# An antibody Fv against a BrnT family toxin

An arginine sits in a loop of the target, a BrnT family toxin, where both antibody chains meet it. Around it lie hydrophobic side chains and an acidic helix. All structures here are modeled, and every binding outcome is a prediction drawn from them, not a measurement.

Target: MNGSRQLHFEWDAGKALSNVHKHGVAFTLAASVFRDPRIQTMFDEDHSNGEERWIASGLAANGMLLVVVYTWTEVDPINVNVRIISARKATAAEEDAYEDSL

Starting design: VH: QVQLVESGGGVVRPGRSLRLSCAASGFTVRSYRMNWVRQAPGKGLEWVAYIQRKKNKTYYRDSVKGRFTISRDDSKNTLYLQMNSLRTEDTAVYYCAREGLLKYDSSGNFVYDFVWGLGTTVTVSS VL: DIVMTQSPLSLSVTPGEPASISCRSSQSRLNPIGDDVVDWYLQKPGHSPQLLIYLTSSRASGVPDRFSGSGSGTEYTLKISRVEAEDVGVYYCMQLQKVPLTFGQGTKLEIK

Predicted structure:
Amino acid sequence: MNGSRQLHFEWDAGKALSNVHKHGVAFTLAASVFRDPRIQTMFDEDHSNGEERWIASGLAANGMLLVVVYTWTEVDPINVNVRIISARKATAAEEDAYEDSL
Amino acid sequence: QVQLVESGGGVVRPGRSLRLSCAASGFTVRSYRMNWVRQAPGKGLEWVAYIQRKKNKTYYRDSVKGRFTISRDDSKNTLYLQMNSLRTEDTAVYYCAREGLLKYDSSGNFVYDFVWGLGTTVTVSS
Amino acid sequence: DIVMTQSPLSLSVTPGEPASISCRSSQSRLNPIGDDVVDWYLQKPGHSPQLLIYLTSSRASGVPDRFSGSGSGTEYTLKISRVEAEDVGVYYCMQLQKVPLTFGQGTKLEIK
């Protein structure tokens, strides 16, 4: 099943508010990164509390390159829950890595 | 309204240079990955180069690398293609193109657009 | 380089009838989250190209619903359910994930 998957975004409201305070990035904006056709993902080796995390880098709807920490849960063959944990602007080095992965 | 208008095309002999300009309105050139794409007479589309958003890092197709330079001037909101050592196979219409981003429209819907300029013709002949 | 191969290269269609254009990629167009990333463009006679379909199956703004895209992995299809006179032009598939960015050869659509 390609291109037909539905991503359902969720997050803790307190973390969303804290993320705006700390990083200036709303989680609604961070969710738009998952529509970047050039999105890059990697498994986050830094596991805590047994939680499996992923890191995405991609262009958000406002043109900003973001780094988004999230979890990926396939509910059924077409529905995926994406829980956003944190989001921030990419560093210059991360931006270079994103562009070089082309 | 988003618009891209190319200029600077013309007829030149092989080995000469031309500089193409692409004047942008309705958006900030620096905020997007900007491309040059060309189309030889009666042929298909061929990507030439792009410049990275916010930075001066550039990428080229192999056949133009070392001869062409893509750049932008943020103060003029304009993209350029400097074409040196022109060859007859460089004859084409050259389009400036803004690579799309998924954005919210005024109704709150996500939209994606990939915007093409009007094109400018370069003819390289002896 | 990723080669995009279109077929047919030319298509003559009676108005009101369907049309189908194939595009094969030399490498998978799946991105890391499982979306197939292929764009389709139409270049009408005397005009610049315009986006029709992005992400394999999403219609660009203002594109009629008679246009649809599908495919996965390396095989992609653009379909027009009922061809109209305004659909005349050259159709290109494109990949934009890997440098150099590459287009298919184009498929010229004409009305019989």

Numbering is sequential along each chain, and antibody residues are marked heavy or light. The arginine, target R38, forms a salt bridge with heavy E99 and a hydrogen bond with the light L96 backbone. Each variant is built from, and compared with, the working design, meaning the best so far.

## CDR-H3 and the rim of the site

The first variant is heavy L102→W + heavy K103→L + light D36→L. Heavy L102 rests on target R35, heavy K103 grazes target A61, and light D36 brushes target N2 and G3. Here is what these edits do: they leave predicted affinity about unchanged, so the starting design stays.

The tryptophan spreads across target R35, D36 and P37, and heavy L103 settles on target A61. Light L36 only skims target G3, and light P32 loses target I39. Touching more of the target need not help.

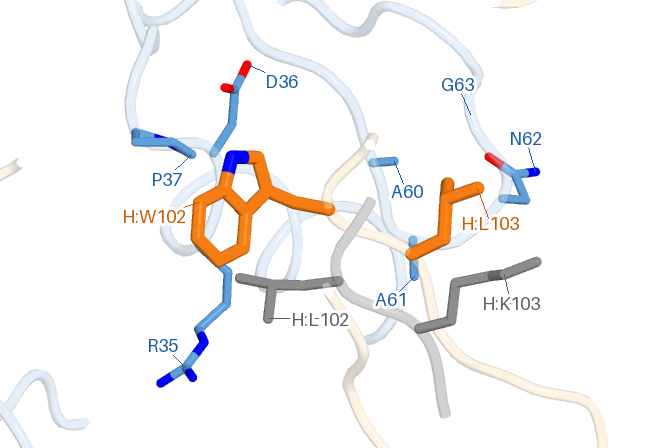
Heavy L102→W and heavy K103→L near target R35, D36, P37 and A61, with old side chains gray, new ones orange and target residues blue. The close-ups each come from a single predicted structure, whose polar contacts are dashed; a bond that most other predictions lack is treated as absent in the text.

## CDR-L3 and the target's C-terminus

Light V99→F enlarges a valine that just reaches target L102. Against the working design, predicted affinity is similar, and the edit is dropped. The ring lies against that leucine while heavy-chain polar contacts are both gained and lost, perhaps cancelling out.

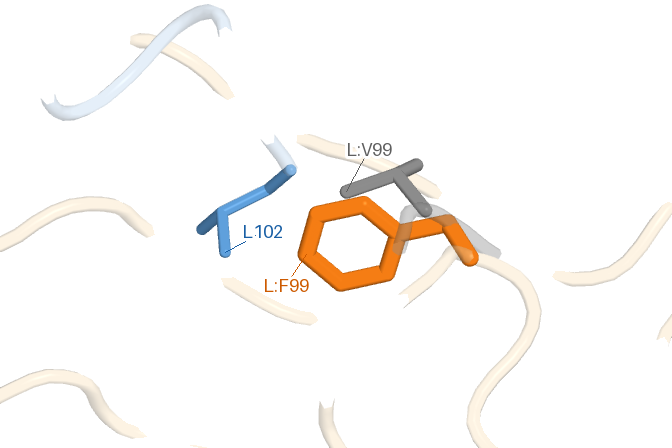
Light V99→F beside target L102.

Heavy S31→N + light K98→T replaces a serine with no stable contact and a lysine leaning on target L102. The predicted binding outcome is a gain, and both edits join the working design.

Neither new residue holds the target steadily. Elsewhere, heavy Q52 hydrogen-bonds to the target E99 backbone and heavy R53 pairs with that glutamate's charge. Heavy Y59 trades its bond to target D100 for contact with target L102, and heavy K55 loses its bridge to target E95. The benefit seems indirect, and neither edit can be credited alone.

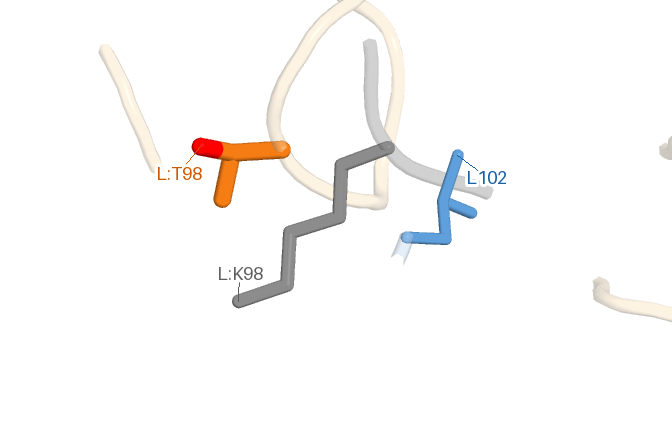
Light K98→T beside target L102.

Light Q97→L changes a glutamine in faint contact with target L102. The model classes this variant as strongly affinity-enhancing, and it is carried forward.

The leucine only grazes target P37 and R38, too little to explain so large a gain. However, light L96 now presses on target R38, while target R5 gains a salt bridge with light D35 and a hydrogen bond with the light I33 backbone. A nonpolar side chain here may seat the light-chain loops better.

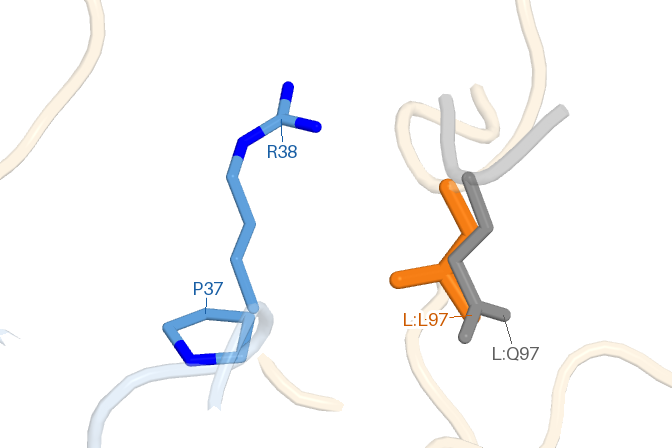
Light Q97→L near target P37 and R38.

## CDR-H1, CDR-H2 and CDR-L1

Heavy R33→H removes an arginine that lies against target R38 despite their like charges. This edit lowers predicted affinity, so the arginine stays. Histidine scarcely reaches target E99, and light L96 stops pressing on target R38, though heavy Y50 picks up target L102. Arginine's reach, and its charge near the acidic helix, may outweigh the repulsion.

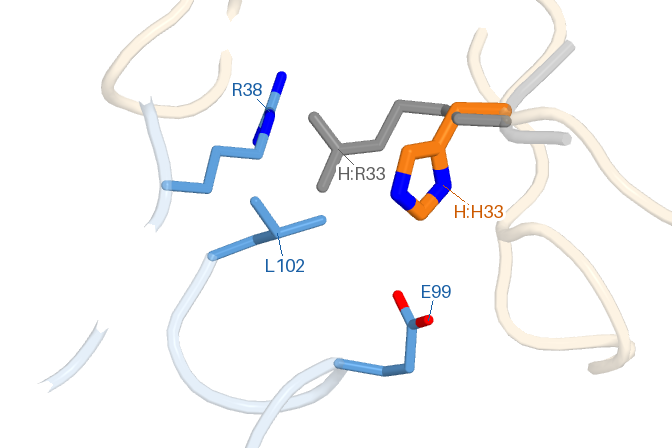
Heavy R33→H with target R38, E99 and L102.

Heavy Q52→E alters a glutamine that rests on target E99 and hydrogen-bonds to its backbone. Predicted affinity is lower than the working design's, and the edit is discarded. The new glutamate makes only glancing contact with target E99 and L102. It cannot donate a hydrogen bond as the amide can, and the acidic helix probably repels it.

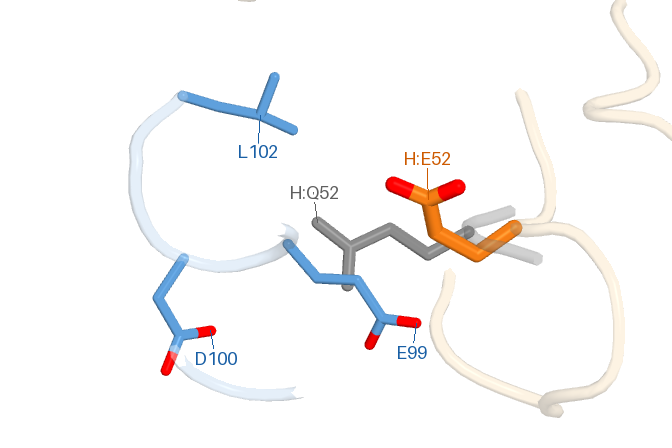
Heavy Q52→E with target E99, D100 and L102.

Next comes heavy R33→D + light P32→G + light G34→A. The arginine contacts target R38, the proline sits on target I39 and T41, and the glycine brushes target R5. The outcome is a large predicted loss, and none is kept.

The variant cannot be placed reliably on the target, so its contacts are unknown. Charge reversal or altered CDR-L1 flexibility could be responsible, but the edits cannot be separated.

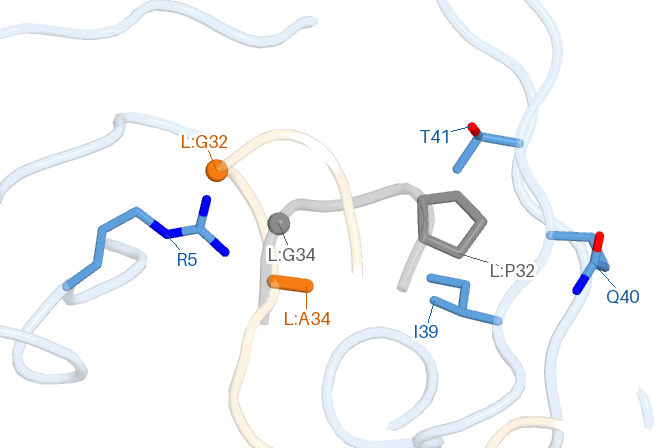
Light P32→G and light G34→A, with the variant laid onto the earlier design's pose, near target R5, I39, Q40 and T41.

## Around target L59 and A61

Heavy L101→Y replaces a leucine resting on target L59. It is predicted to be affinity-enhancing and enters the working design. Tyrosine keeps that contact and extends to target N62 and G63, suggesting that the larger ring fills space leucine leaves open.

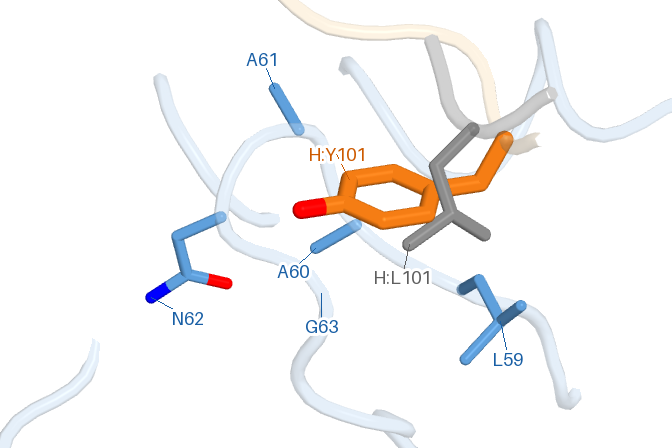
Heavy L101→Y along target L59 through G63.

Heavy Y101→I + light I33→R changes that tyrosine and an isoleucine nestled among target F34, I39 and W72, its backbone bonded to target R5. Together the edits sharply lower predicted affinity and are set aside.

Heavy I101 retains only target L59. Light R33 still touches target F34 and I39 but loses W72 and the R5 bond, while light P32 gains target Q40. Both losing the ring and putting charge in a hydrophobic patch are plausible costs, in unknown shares.

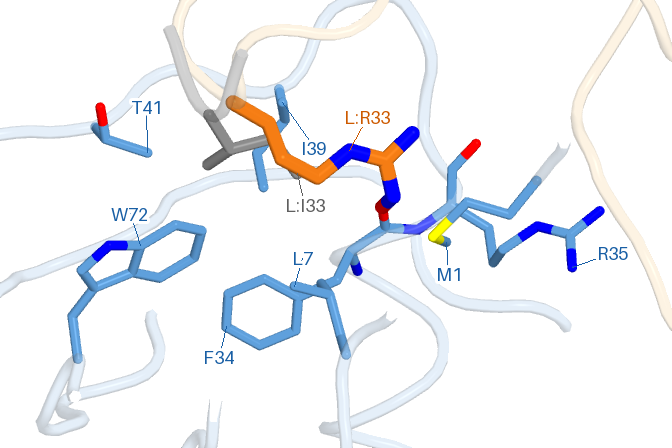
Light I33→R among target F34, I39, T41 and W72.

In heavy K103→G + heavy Y104→E + light D36→Y, the old lysine contacts target A61, the old tyrosine covers target S32 and A61, and the aspartate has no steady partner. Against the working design, predicted affinity is higher, and all three edits are retained.

None of the new residues makes lasting contact. Instead, heavy Y101 now lies against target R35 and hydrogen-bonds to the backbone of target S32 and D36. Heavy R33 eases off target R38, and heavy Q52 and R53 give up some contact with target E99. CDR-H3 may be resettling to suit heavy Y101, though no single edit can be named as the cause.

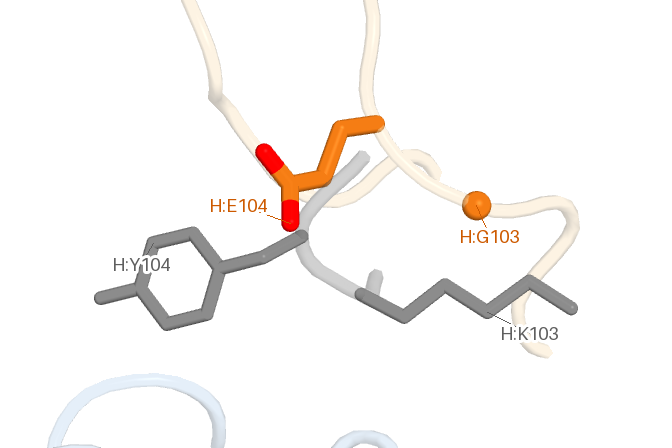
Heavy Y104→E and heavy K103→G, with the old binder laid onto the new pose and no target residue close enough to draw.

## Around target R35, R38 and E99

Heavy N109→E puts an acid in place of an asparagine touching target R35. The predicted outcome is a wash, so asparagine remains. Glutamate keeps the contact and adds a salt bridge, whose value may be offset by the cost of stripping water from the charges.

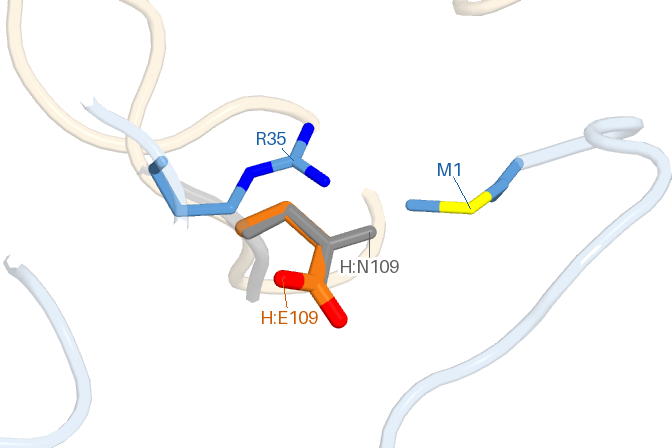
Heavy N109→E with target M1 and R35.

Heavy E99→Y replaces the salt-bridge partner of target R38. The model classes it as affinity-reducing, and it is not adopted. Tyrosine merely skims target D36, P37, R38 and L59. Heavy Y112 takes over contacts with target S32 and R35 from heavy Y101, and heavy R53 loses its bridge to target E99. A loosely fitting ring apparently cannot replace this charge pair.

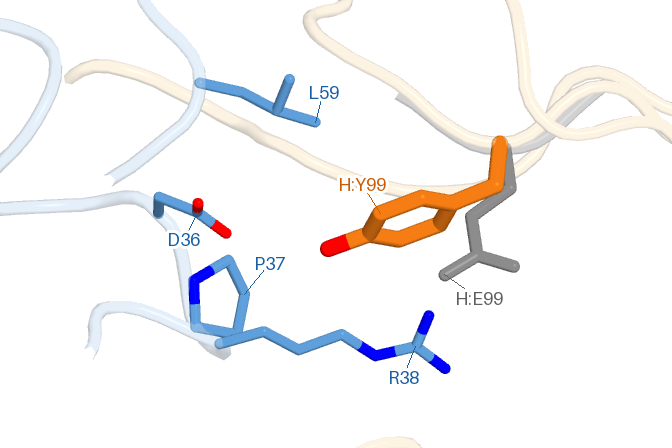
Heavy E99→Y near target D36, P37, R38 and L59.

Heavy Y112→E swaps out a ring lying on target P37 and L59. The edit lowers predicted affinity and is left behind. Glutamate hardly reaches target R35, and heavy Y101 loses its hold on target S32, R35 and D36. The ring probably both covers nonpolar surface and braces heavy Y101.

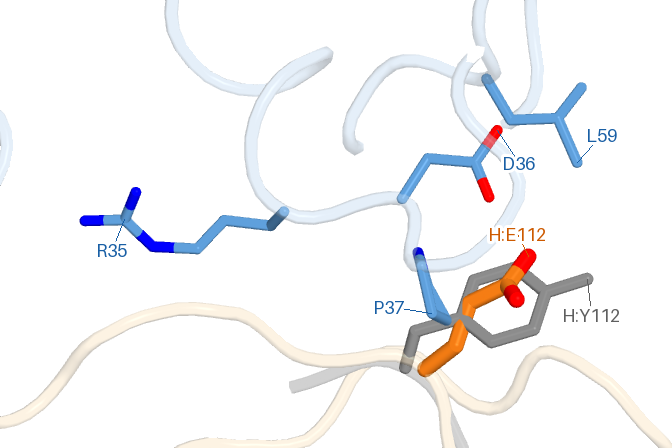
Heavy Y112→E with target R35, D36, P37 and L59.

Heavy Y112→F removes only the hydroxyl from that same ring on target P37 and L59. Predicted affinity is similar to the working design's, so tyrosine stays. Phenylalanine keeps both contacts and adds target D36. Set beside the glutamate result, this suggests that the ring matters and the hydroxyl is dispensable.

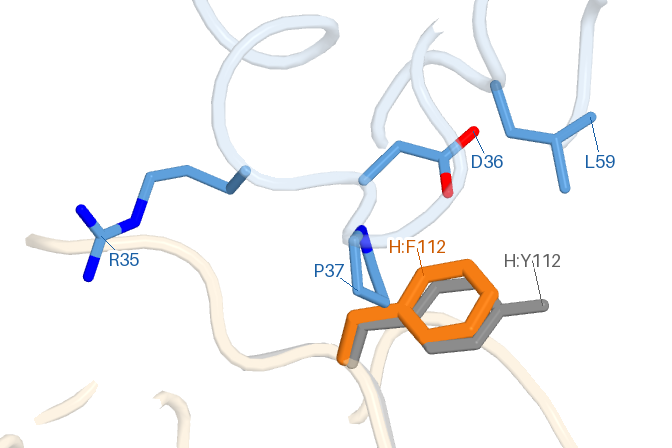
Heavy Y112→F with target R35, D36, P37 and L59.

Heavy Q52→H edits the glutamine that now rests on target E99 without a backbone bond. The predicted outcome is neither gain nor loss, and glutamine is retained. Histidine makes the same contact, so this position seems to accept a largely neutral polar side chain more readily than an acid.

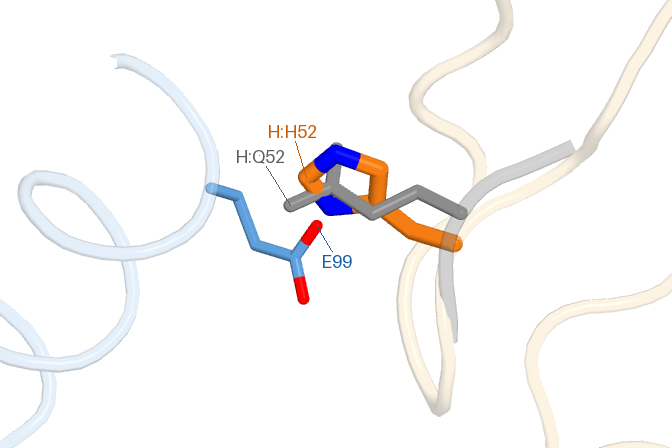
Heavy Q52→H beside target E99.

## The whole interface

The best design carries heavy S31→N + L101→Y + K103→G + Y104→E and light D36→Y + Q97→L + K98→T. It is predicted to bind far better than the start, and its interface is modeled with confidence.

Final design: VH: QVQLVESGGGVVRPGRSLRLSCAASGFTVRNYRMNWVRQAPGKGLEWVAYIQRKKNKTYYRDSVKGRFTISRDDSKNTLYLQMNSLRTEDTAVYYCAREGYLGEDSSGNFVYDFVWGLGTTVTVSS VL: DIVMTQSPLSLSVTPGEPASISCRSSQSRLNPIGDYVVDWYLQKPGHSPQLLIYLTSSRASGVPDRFSGSGSGTEYTLKISRVEAEDVGVYYCMQLLTVPLTFGQGTKLEIK

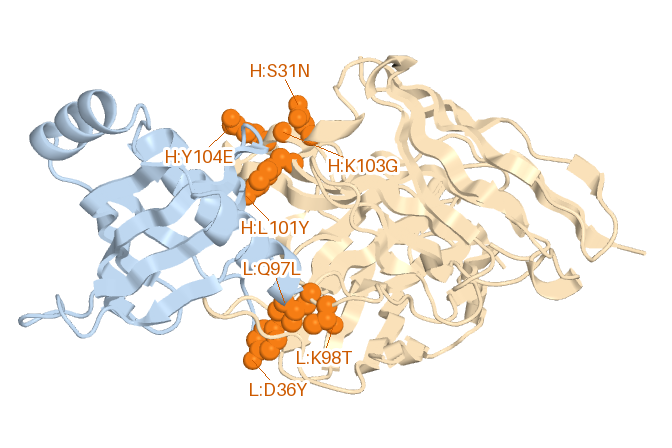
The final complex, with the target pale blue, the binder pale orange and side chains that differ from the start as orange spheres.

At the center, the predictions favor a glutamate at heavy 99 to pair with target R38, and arginine over histidine at heavy 33. Around target P37 and L59 they favor rings: tyrosine at heavy 101, which also bonds to the target backbone, and tyrosine or phenylalanine at heavy 112. Leucine is strongly preferred to glutamine at light 97, apparently for its effect on neighboring contacts.

On the flanks, the favored design keeps hydrophobic light I33 against target F34, I39 and W72, and meets the acidic helix with basic heavy R33, R53, K55 and K57, plus glutamine or histidine at heavy 52. The predictions argue against acids at heavy 52 or 112, tyrosine at heavy 99 and, less certainly, charge at light 33.